Client: My target is a bacterial sensory transduction regulator from Corynebacterium: MNPTPITLERVSAALAANGVDSEQLADYPILYAFLNGHELTVELRNELLQYCFVIQHLYWELPDDYHDFKNLDEVFAWVDTHNQPSNLLGNYSLDFADNEDGAFAAVNHTIPARVGITDEQLTALTGRIIADLTKRVEIMTTAFNWEEP

My starting minibinder is: MRKDMTEEEVDELEDRILEEFSDAMKAYDNGDKEKSRKEAFEGKLRLFRYLKENTGFSFEEIEDIVEMGARAILRKMFRRKQKKLQQ

The two are predicted to dock like this:
Amino acid sequence: MNPTPITLERVSAALAANGVDSEQLADYPILYAFLNGHELTVELRNELLQYCFVIQHLYWELPDDYHDFKNLDEVFAWVDTHNQPSNLLGNYSLDFADNEDGAFAAVNHTIPARVGITDEQLTALTGRIIADLTKRVEIMTTAFNWEEP
Amino acid sequence: MRKDMTEEEVDELEDRILEEFSDAMKAYDNGDKEKSRKEAFEGKLRLFRYLKENTGFSFEEIEDIVEMGARAILRKMFRRKQKKLQQ
């Protein structure tokens, strides 16, 4: 079987081979899936393939007496200390929705899409990436005792 | 975004947002947080498809609308939970 560049169709098949059903929204180059209580996206952009688990939405500001979320400074500090150079497969991020009223914590892994890879290799790589990112989701959710899945 | 929508179109969008997240709200009210999260994810995808098929909005505009709708639903869910706890 000849190695070929990565396409979203091949990634969708690799996800399915790992037991993960995915959907592409319209013609946008992103696959969406729900796995182990979390949103997984896989985006192909600028010849880079990025796997991303959303760990936790840090809820948009709510009325007084309803807001019960941790200080974002603590999340920033945690992300900074846990993104070590020795972490080869995943990096945590804290992303803001236009800095208006919300943020979300995520963990990401990016690989080049132009490199030739067989379907068997892509399936194995996808499975390994998902397993590592799933572990990293669990580490962060445990660290902050987030009860919302 | 508001500049390009009539009041009727805004009302229809608000009704659609409530509809697409209704199962997530029911699961949350029942204490099933895992199901609520899954249903919210599914509702998000359905709302995105609706907007893509029924408007001329860009992907970024659709993302903004979907996230704004999710925030409004989350606010509604928390208000209902707080009222229940104060009873």

How does it sit?

Consultant: Its second and third helices lie against the target's strands and neighboring loops. Binder Phe41 rests on target Tyr32, Ala33, Phe34 and Glu39, while binder Phe59 meets target Tyr28 and Ile30. All structures and binding outcomes here are predicted from modeled complexes, not measured.

Client: We'll mutate the binder, comparing each mutant with the best so far, the parent sequence. Take arginine in place of Phe48, which touches target Leu25, with glutamate in place of Phe59. Worth keeping?

Consultant: No, predicted binding declines sharply, and no reliable pose emerges. Putting charges at hydrophobic contacts is probably costly, though this mutant can't apportion the blame.

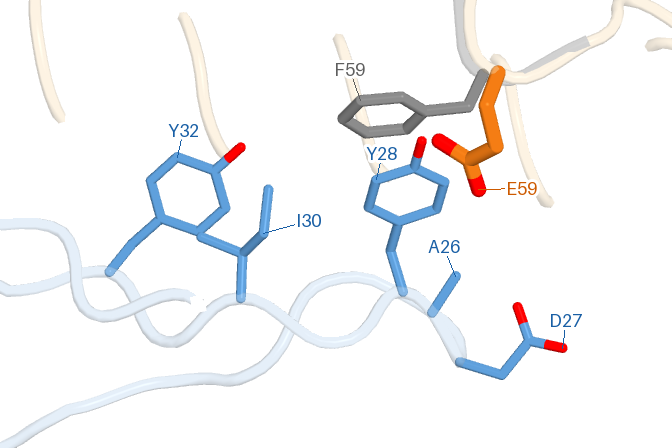
Glutamate in place of Phe59, overlaid on the parent's pose near target Tyr28 and Ile30, with the old side chain gray, the new orange and target residues blue. In every panel, a dashed line is a polar contact in that particular model; the discussion ignores those that don't recur across predictions.

Client: What's your verdict on arginine in place of Phe48 again, with histidine in place of Arg71, which pairs with target Asp101?

Consultant: A predicted help, so this becomes the parent sequence. Arg48 retains target Leu25, hydrogen-bonds to Tyr32 and forms a salt bridge with Glu39. His71 nestles against target His57, Gly102 and Ala103, bonding to Leu58's backbone. Either could deserve credit, and Glu59 now looks the likelier culprit earlier.

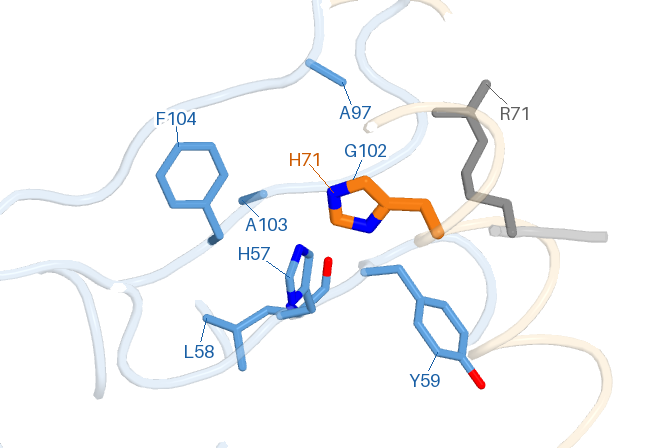
Histidine in place of Arg71, near target His57, Leu58 and Ala103.

Client: Say whether lysine in place of Phe78, which lies against target Tyr59 and His67, raises binding.

Consultant: It does in the prediction, and Lys78 joins the parent sequence. It forms a salt bridge with target Asp68, suggesting this acidic neighborhood suits a positive charge.

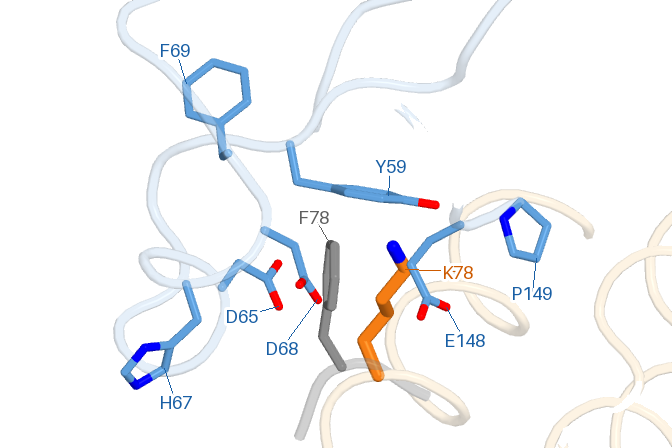
Lysine in place of Phe78, near target Tyr59, His67 and Asp68.

Client: Would you keep arginine in place of Glu34, which grazes target Gly37, with histidine in place of Lys38, which touches target Phe34?

Consultant: No, computed binding declines. Arg34 reaches target Pro149 and His38 retains Phe34, but binder Tyr28 loses its hold on the target's tail, Glu148 and Pro149, and binder Lys33 loses its salt bridge there. Those losses may outweigh the gain.

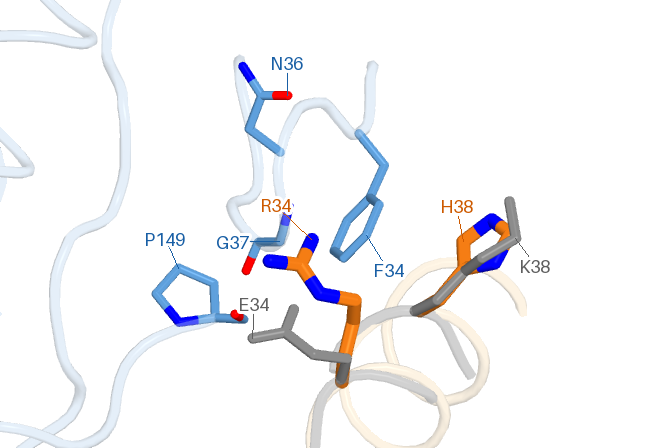
Arginine in place of Glu34 and histidine in place of Lys38, near target Phe34 and Pro149.

Client: Binder Arg37 touches target Phe34 and Pro149 and hydrogen-bonds to the backbone of Glu147 and Glu148. Is tryptophan in place of Arg37 a help or a hindrance, alongside asparagine in place of Gln82, which skims target Asp64?

Consultant: A predicted hindrance. Trp37 preserves the packing without the backbone bonds, and Asn82 makes no lasting contact. Bulk apparently can't replace arginine's hydrogen bonding.

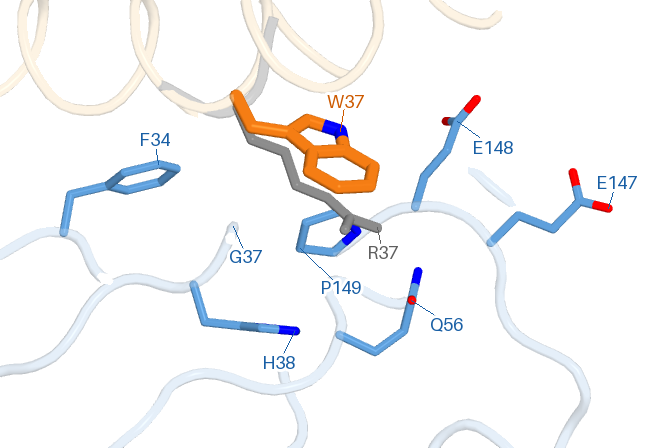
Tryptophan in place of Arg37, near target Phe34, Glu148 and Pro149.

Client: Does glutamate in place of Phe41, the ring on target Tyr32 through Phe34 and Glu39, raise binding?

Consultant: It doesn't; it lowers predicted binding drastically, leaving no dependable pose. Removing the ring and setting an acid beside target Glu39 probably both hurt.

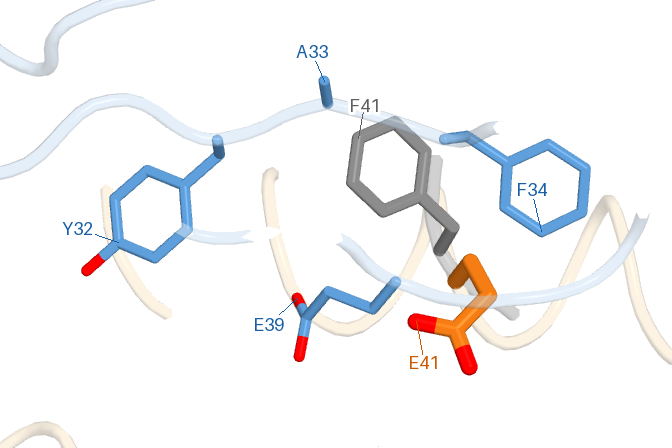
Glutamate in place of Phe41, near target Tyr32, Phe34 and Glu39.

Client: Binder Arg75 leans on target Tyr59 and holds Asp101 by a salt bridge and a backbone bond. Is tyrosine in place of Arg75 worth adopting?

Consultant: Not especially; modeled binding barely changes, so the parent sequence stands. Tyr75 sits against target Tyr59 and Leu62, and binder His71 gains contacts, perhaps offsetting the lost bonds.

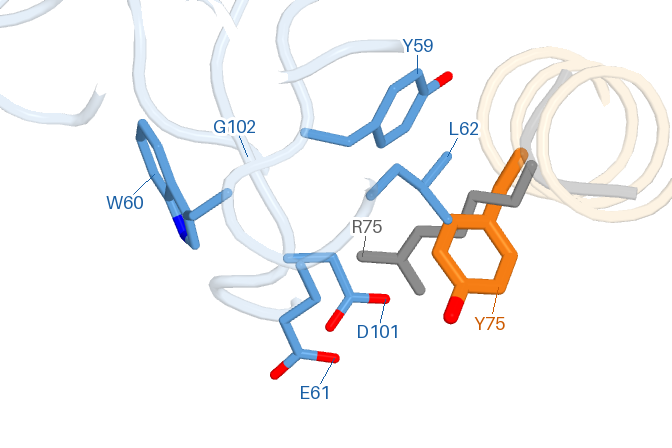
Tyrosine in place of Arg75, near target Tyr59, Leu62 and Asp101.

Client: Your verdict on threonine in place of Arg37, which holds the target's tail, with proline in place of Lys81, which pairs with target Glu148?

Consultant: A hindrance, by prediction. Thr37 retains only target Phe34, Pro81 has no stable partner, and binder Tyr28 and Lys33 release the tail. Threonine is probably too short, and proline may also disturb the helix.

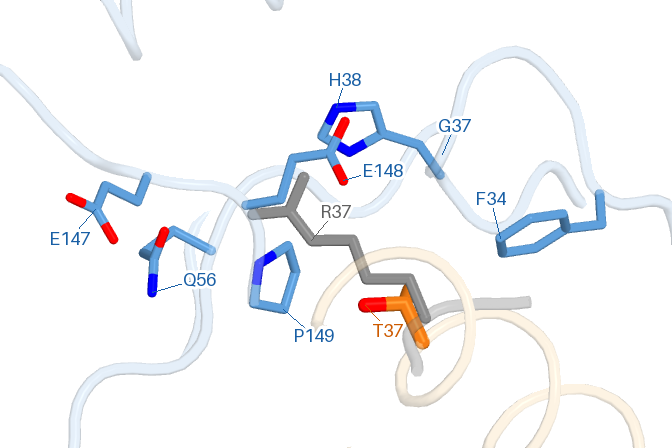
Threonine in place of Arg37, near target Phe34, Glu148 and Pro149.

Client: Say whether binding rises with asparagine in place of that same Arg37 and glutamate in place of Lys44, the salt-bridge partner of target Glu39.

Consultant: It doesn't; it is predicted to fall steeply. Asn37 touches only target Phe34, and several tail contacts vanish. Glu44 faces target Glu39, so repulsion plausibly compounds the damage.

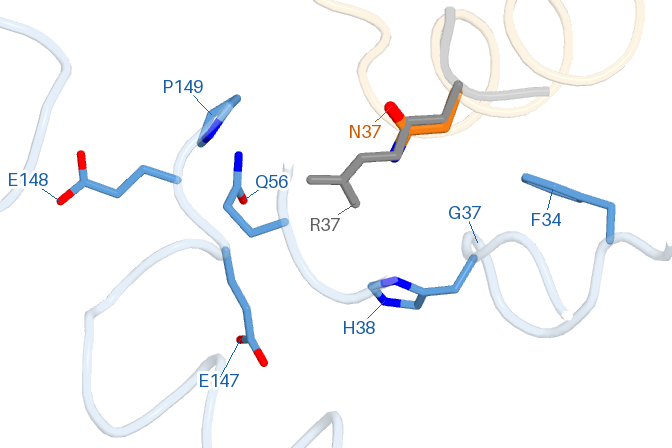
Asparagine in place of Arg37, near target Phe34, Glu147 and Glu148.

Client: Would asparagine in place of Arg75, beside target Tyr59 and Asp101, be worth keeping?

Consultant: Not especially; expected binding hardly moves. Asn75 only brushes target Tyr59, so the Asp101 salt bridge seems dispensable even without replacement packing.

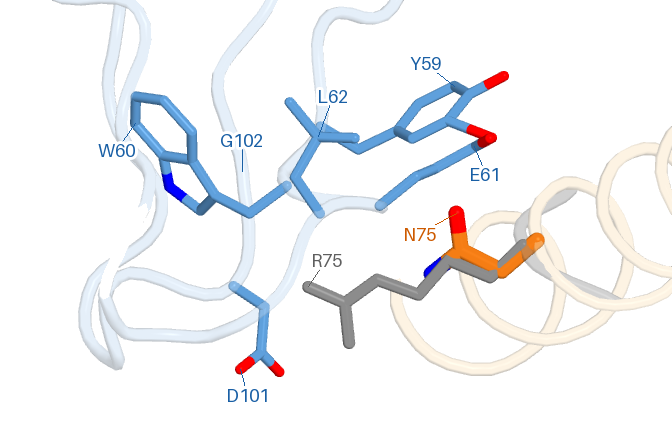
Asparagine in place of Arg75, near target Tyr59 and Asp101.

Client: Binder Glu63 touches and hydrogen-bonds to target Tyr32. How do you judge isoleucine in place of Glu63?

Consultant: A hindrance in the model. Ile63 finds no consistent contact. It can't accept a hydrogen bond from the tyrosine's hydroxyl, which likely explains the decline.

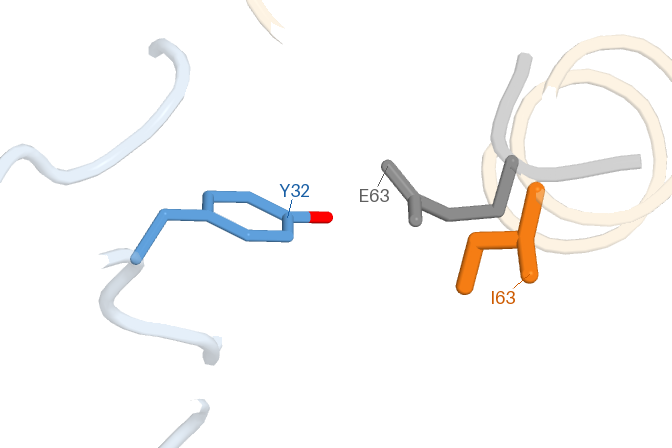
Isoleucine in place of Glu63, near target Tyr32.

Client: Does binding rise with glutamate in place of Phe41, on the target's strands, plus proline in place of Gln82, at the fringe by target Asp64?

Consultant: It doesn't; predicted binding plunges, with no trustworthy pose. Glu41 does that alone, so we learn little about Pro82.

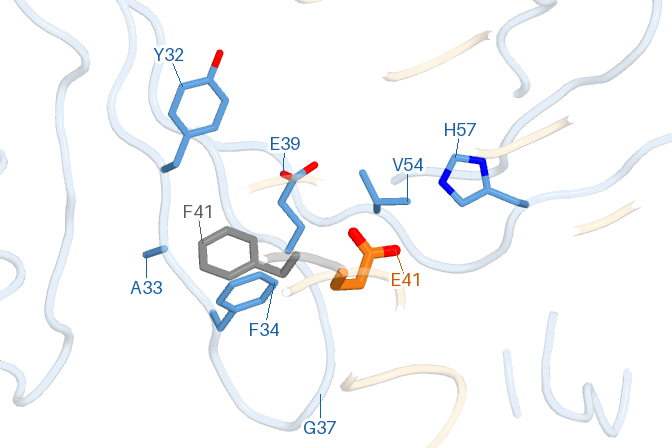
Glutamate in place of Phe41, near target Tyr32, Ala33 and Phe34.

Client: Would you adopt glutamate in place of Lys33, which pairs with target Glu148, and valine in place of Arg37, which bonds to that residue's backbone?

Consultant: No, modeled binding declines. Valine touches target Phe34 and Pro149 but can't make those hydrogen bonds, Glu33 goes unpartnered, and binder Tyr28 lets go. The acidic tail seems to favor positive neighbors.

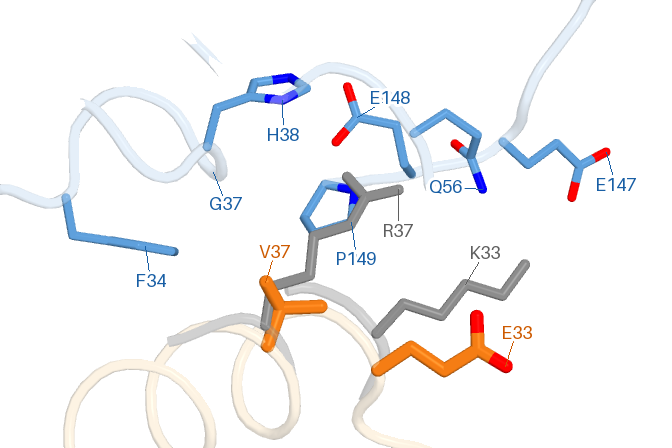
Valine in place of Arg37 and glutamate in place of Lys33, near target Glu148 and Pro149.

Client: Your verdict on tyrosine in place of Phe41 and serine in place of Arg48? Both old residues contact target Tyr32 and Glu39.

Consultant: A large predicted hindrance. Tyr41 keeps the packing and adds a bond to target Ala33's backbone, but Ser48 scarcely reaches target Leu25, the binder shifts, and tail contacts break. Losing arginine's reach is a plausible cause, though tyrosine may contribute.

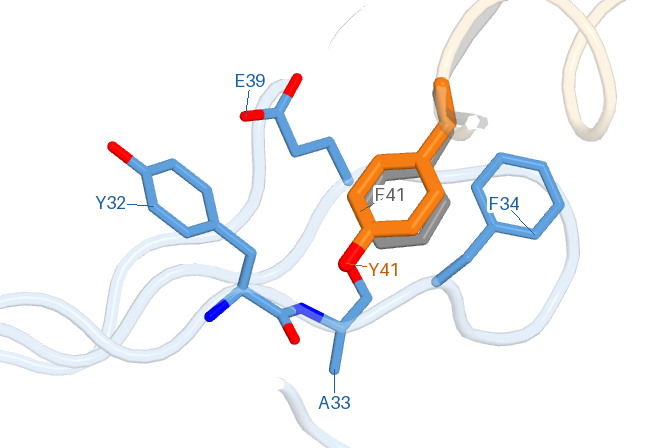
Tyrosine in place of Phe41, near target Tyr32, Ala33 and Phe34.

Client: Say whether binding rises with proline in place of Glu63, the partner of target Tyr32, and tyrosine in place of Arg75, the partner of target Asp101.

Consultant: It doesn't; computed binding drops heavily. Tyr75 meets target Tyr59, Leu62 and Tyr66, while Pro63 loses Tyr32 and bonds to Glu148 disappear. Since Tyr75 alone is neutral, I suspect proline, which may also distort the helix.

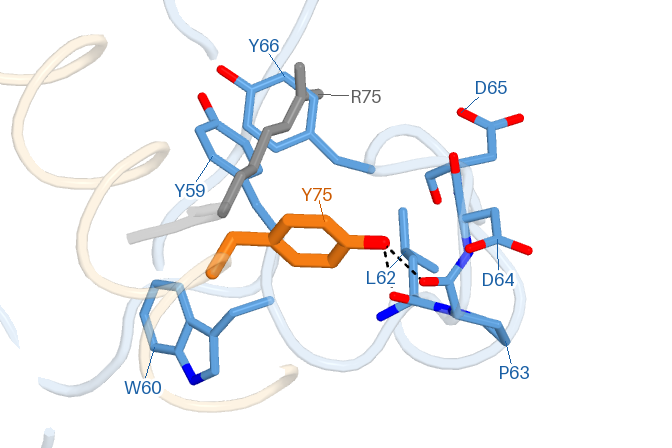
Tyrosine in place of Arg75, near target Tyr59, Leu62 and Tyr66.

Client: Is tyrosine in place of Arg48, which spans target Leu25, Tyr32 and Glu39, worth keeping with isoleucine in place of Arg49, which pairs with target Glu23?

Consultant: No, predicted binding declines greatly. Tyr48 retains only target Leu25, Ile49 has no settled contact, and binder Glu63 loses its bond to target Tyr32. Stripping positive charge from this acidic surface probably costs too much.

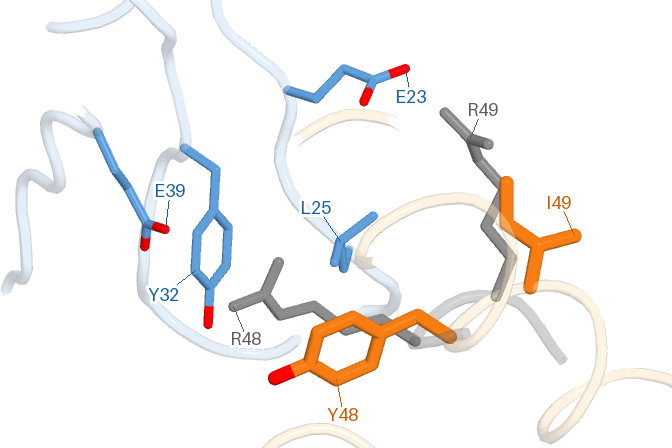
Tyrosine in place of Arg48 and isoleucine in place of Arg49, near target Glu23, Leu25 and Tyr32.

Client: And your verdict on arginine in place of Glu42, which has no regular target contact, with valine in place of Ile62, which touches target Tyr28?

Consultant: A predicted help, and both carry forward. Arg42 remains unpartnered and Val62 still touches target Tyr28, so their own contacts don't explain it. Elsewhere, binder Lys52 gains target Leu25 and Ala26's backbone, while binder Arg48 loses its salt bridge. Extra positive charge might suit this acidic target.

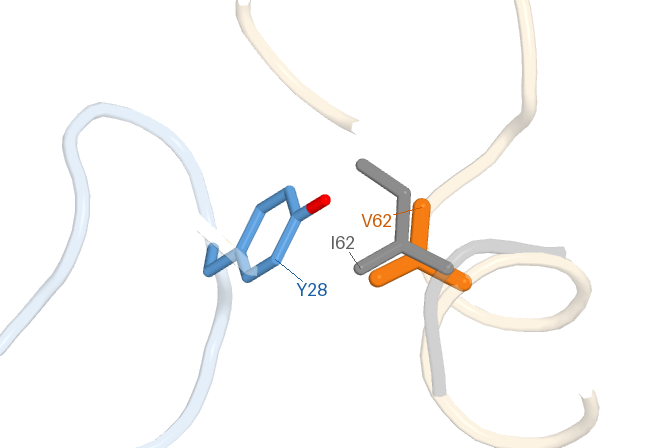
Valine in place of Ile62, near target Tyr28.

Client: Which design is best overall?

Consultant: That one, predicted to bind far better than the start, with a confidently modeled interface. It carries Arg42, Arg48, Val62, His71 and Lys78, which now rests on target Tyr59 rather than pairing with Asp68.

Its sequence is: MRKDMTEEEVDELEDRILEEFSDAMKAYDNGDKEKSRKEAFRGKLRLRRYLKENTGFSFEEVEDIVEMGAHAILRKMKRRKQKKLQQ

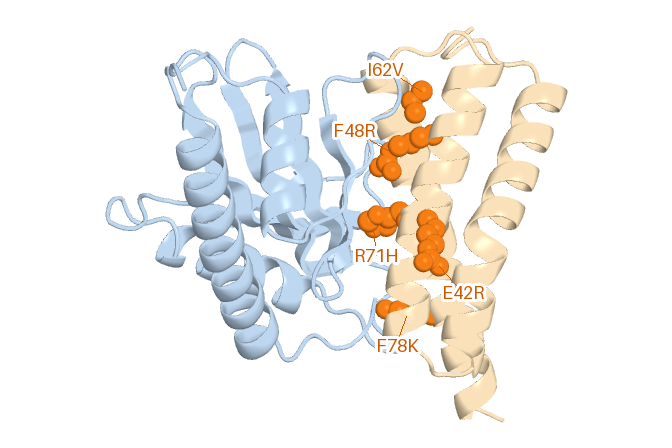
The final complex, with the target pale blue, the binder pale orange and side chains that differ from the start as orange spheres.

Client: So what does this target want?

Consultant: The predictions favor phenylalanine at binder position 41 against the target's strands, and probably at 59 against target Tyr28 and Ile30. Around target Tyr32, they favor long, hydrogen-bonding side chains, binder Arg48 and Glu63. Binder Arg37 appears to secure the target's tail with Tyr28, Lys33 and Lys81, though it is never mutated alone.

They also favor positive charges at binder positions 44, 49 and 78, and histidine at 71, with only Lys78's benefit isolated. Position 75 is tolerant. They disfavor acids on the hydrophobic patches or facing target Glu39 and Glu148, proline within the third helix, and replacements that keep packing but surrender the hydrogen bonds to target Tyr32 or the tail.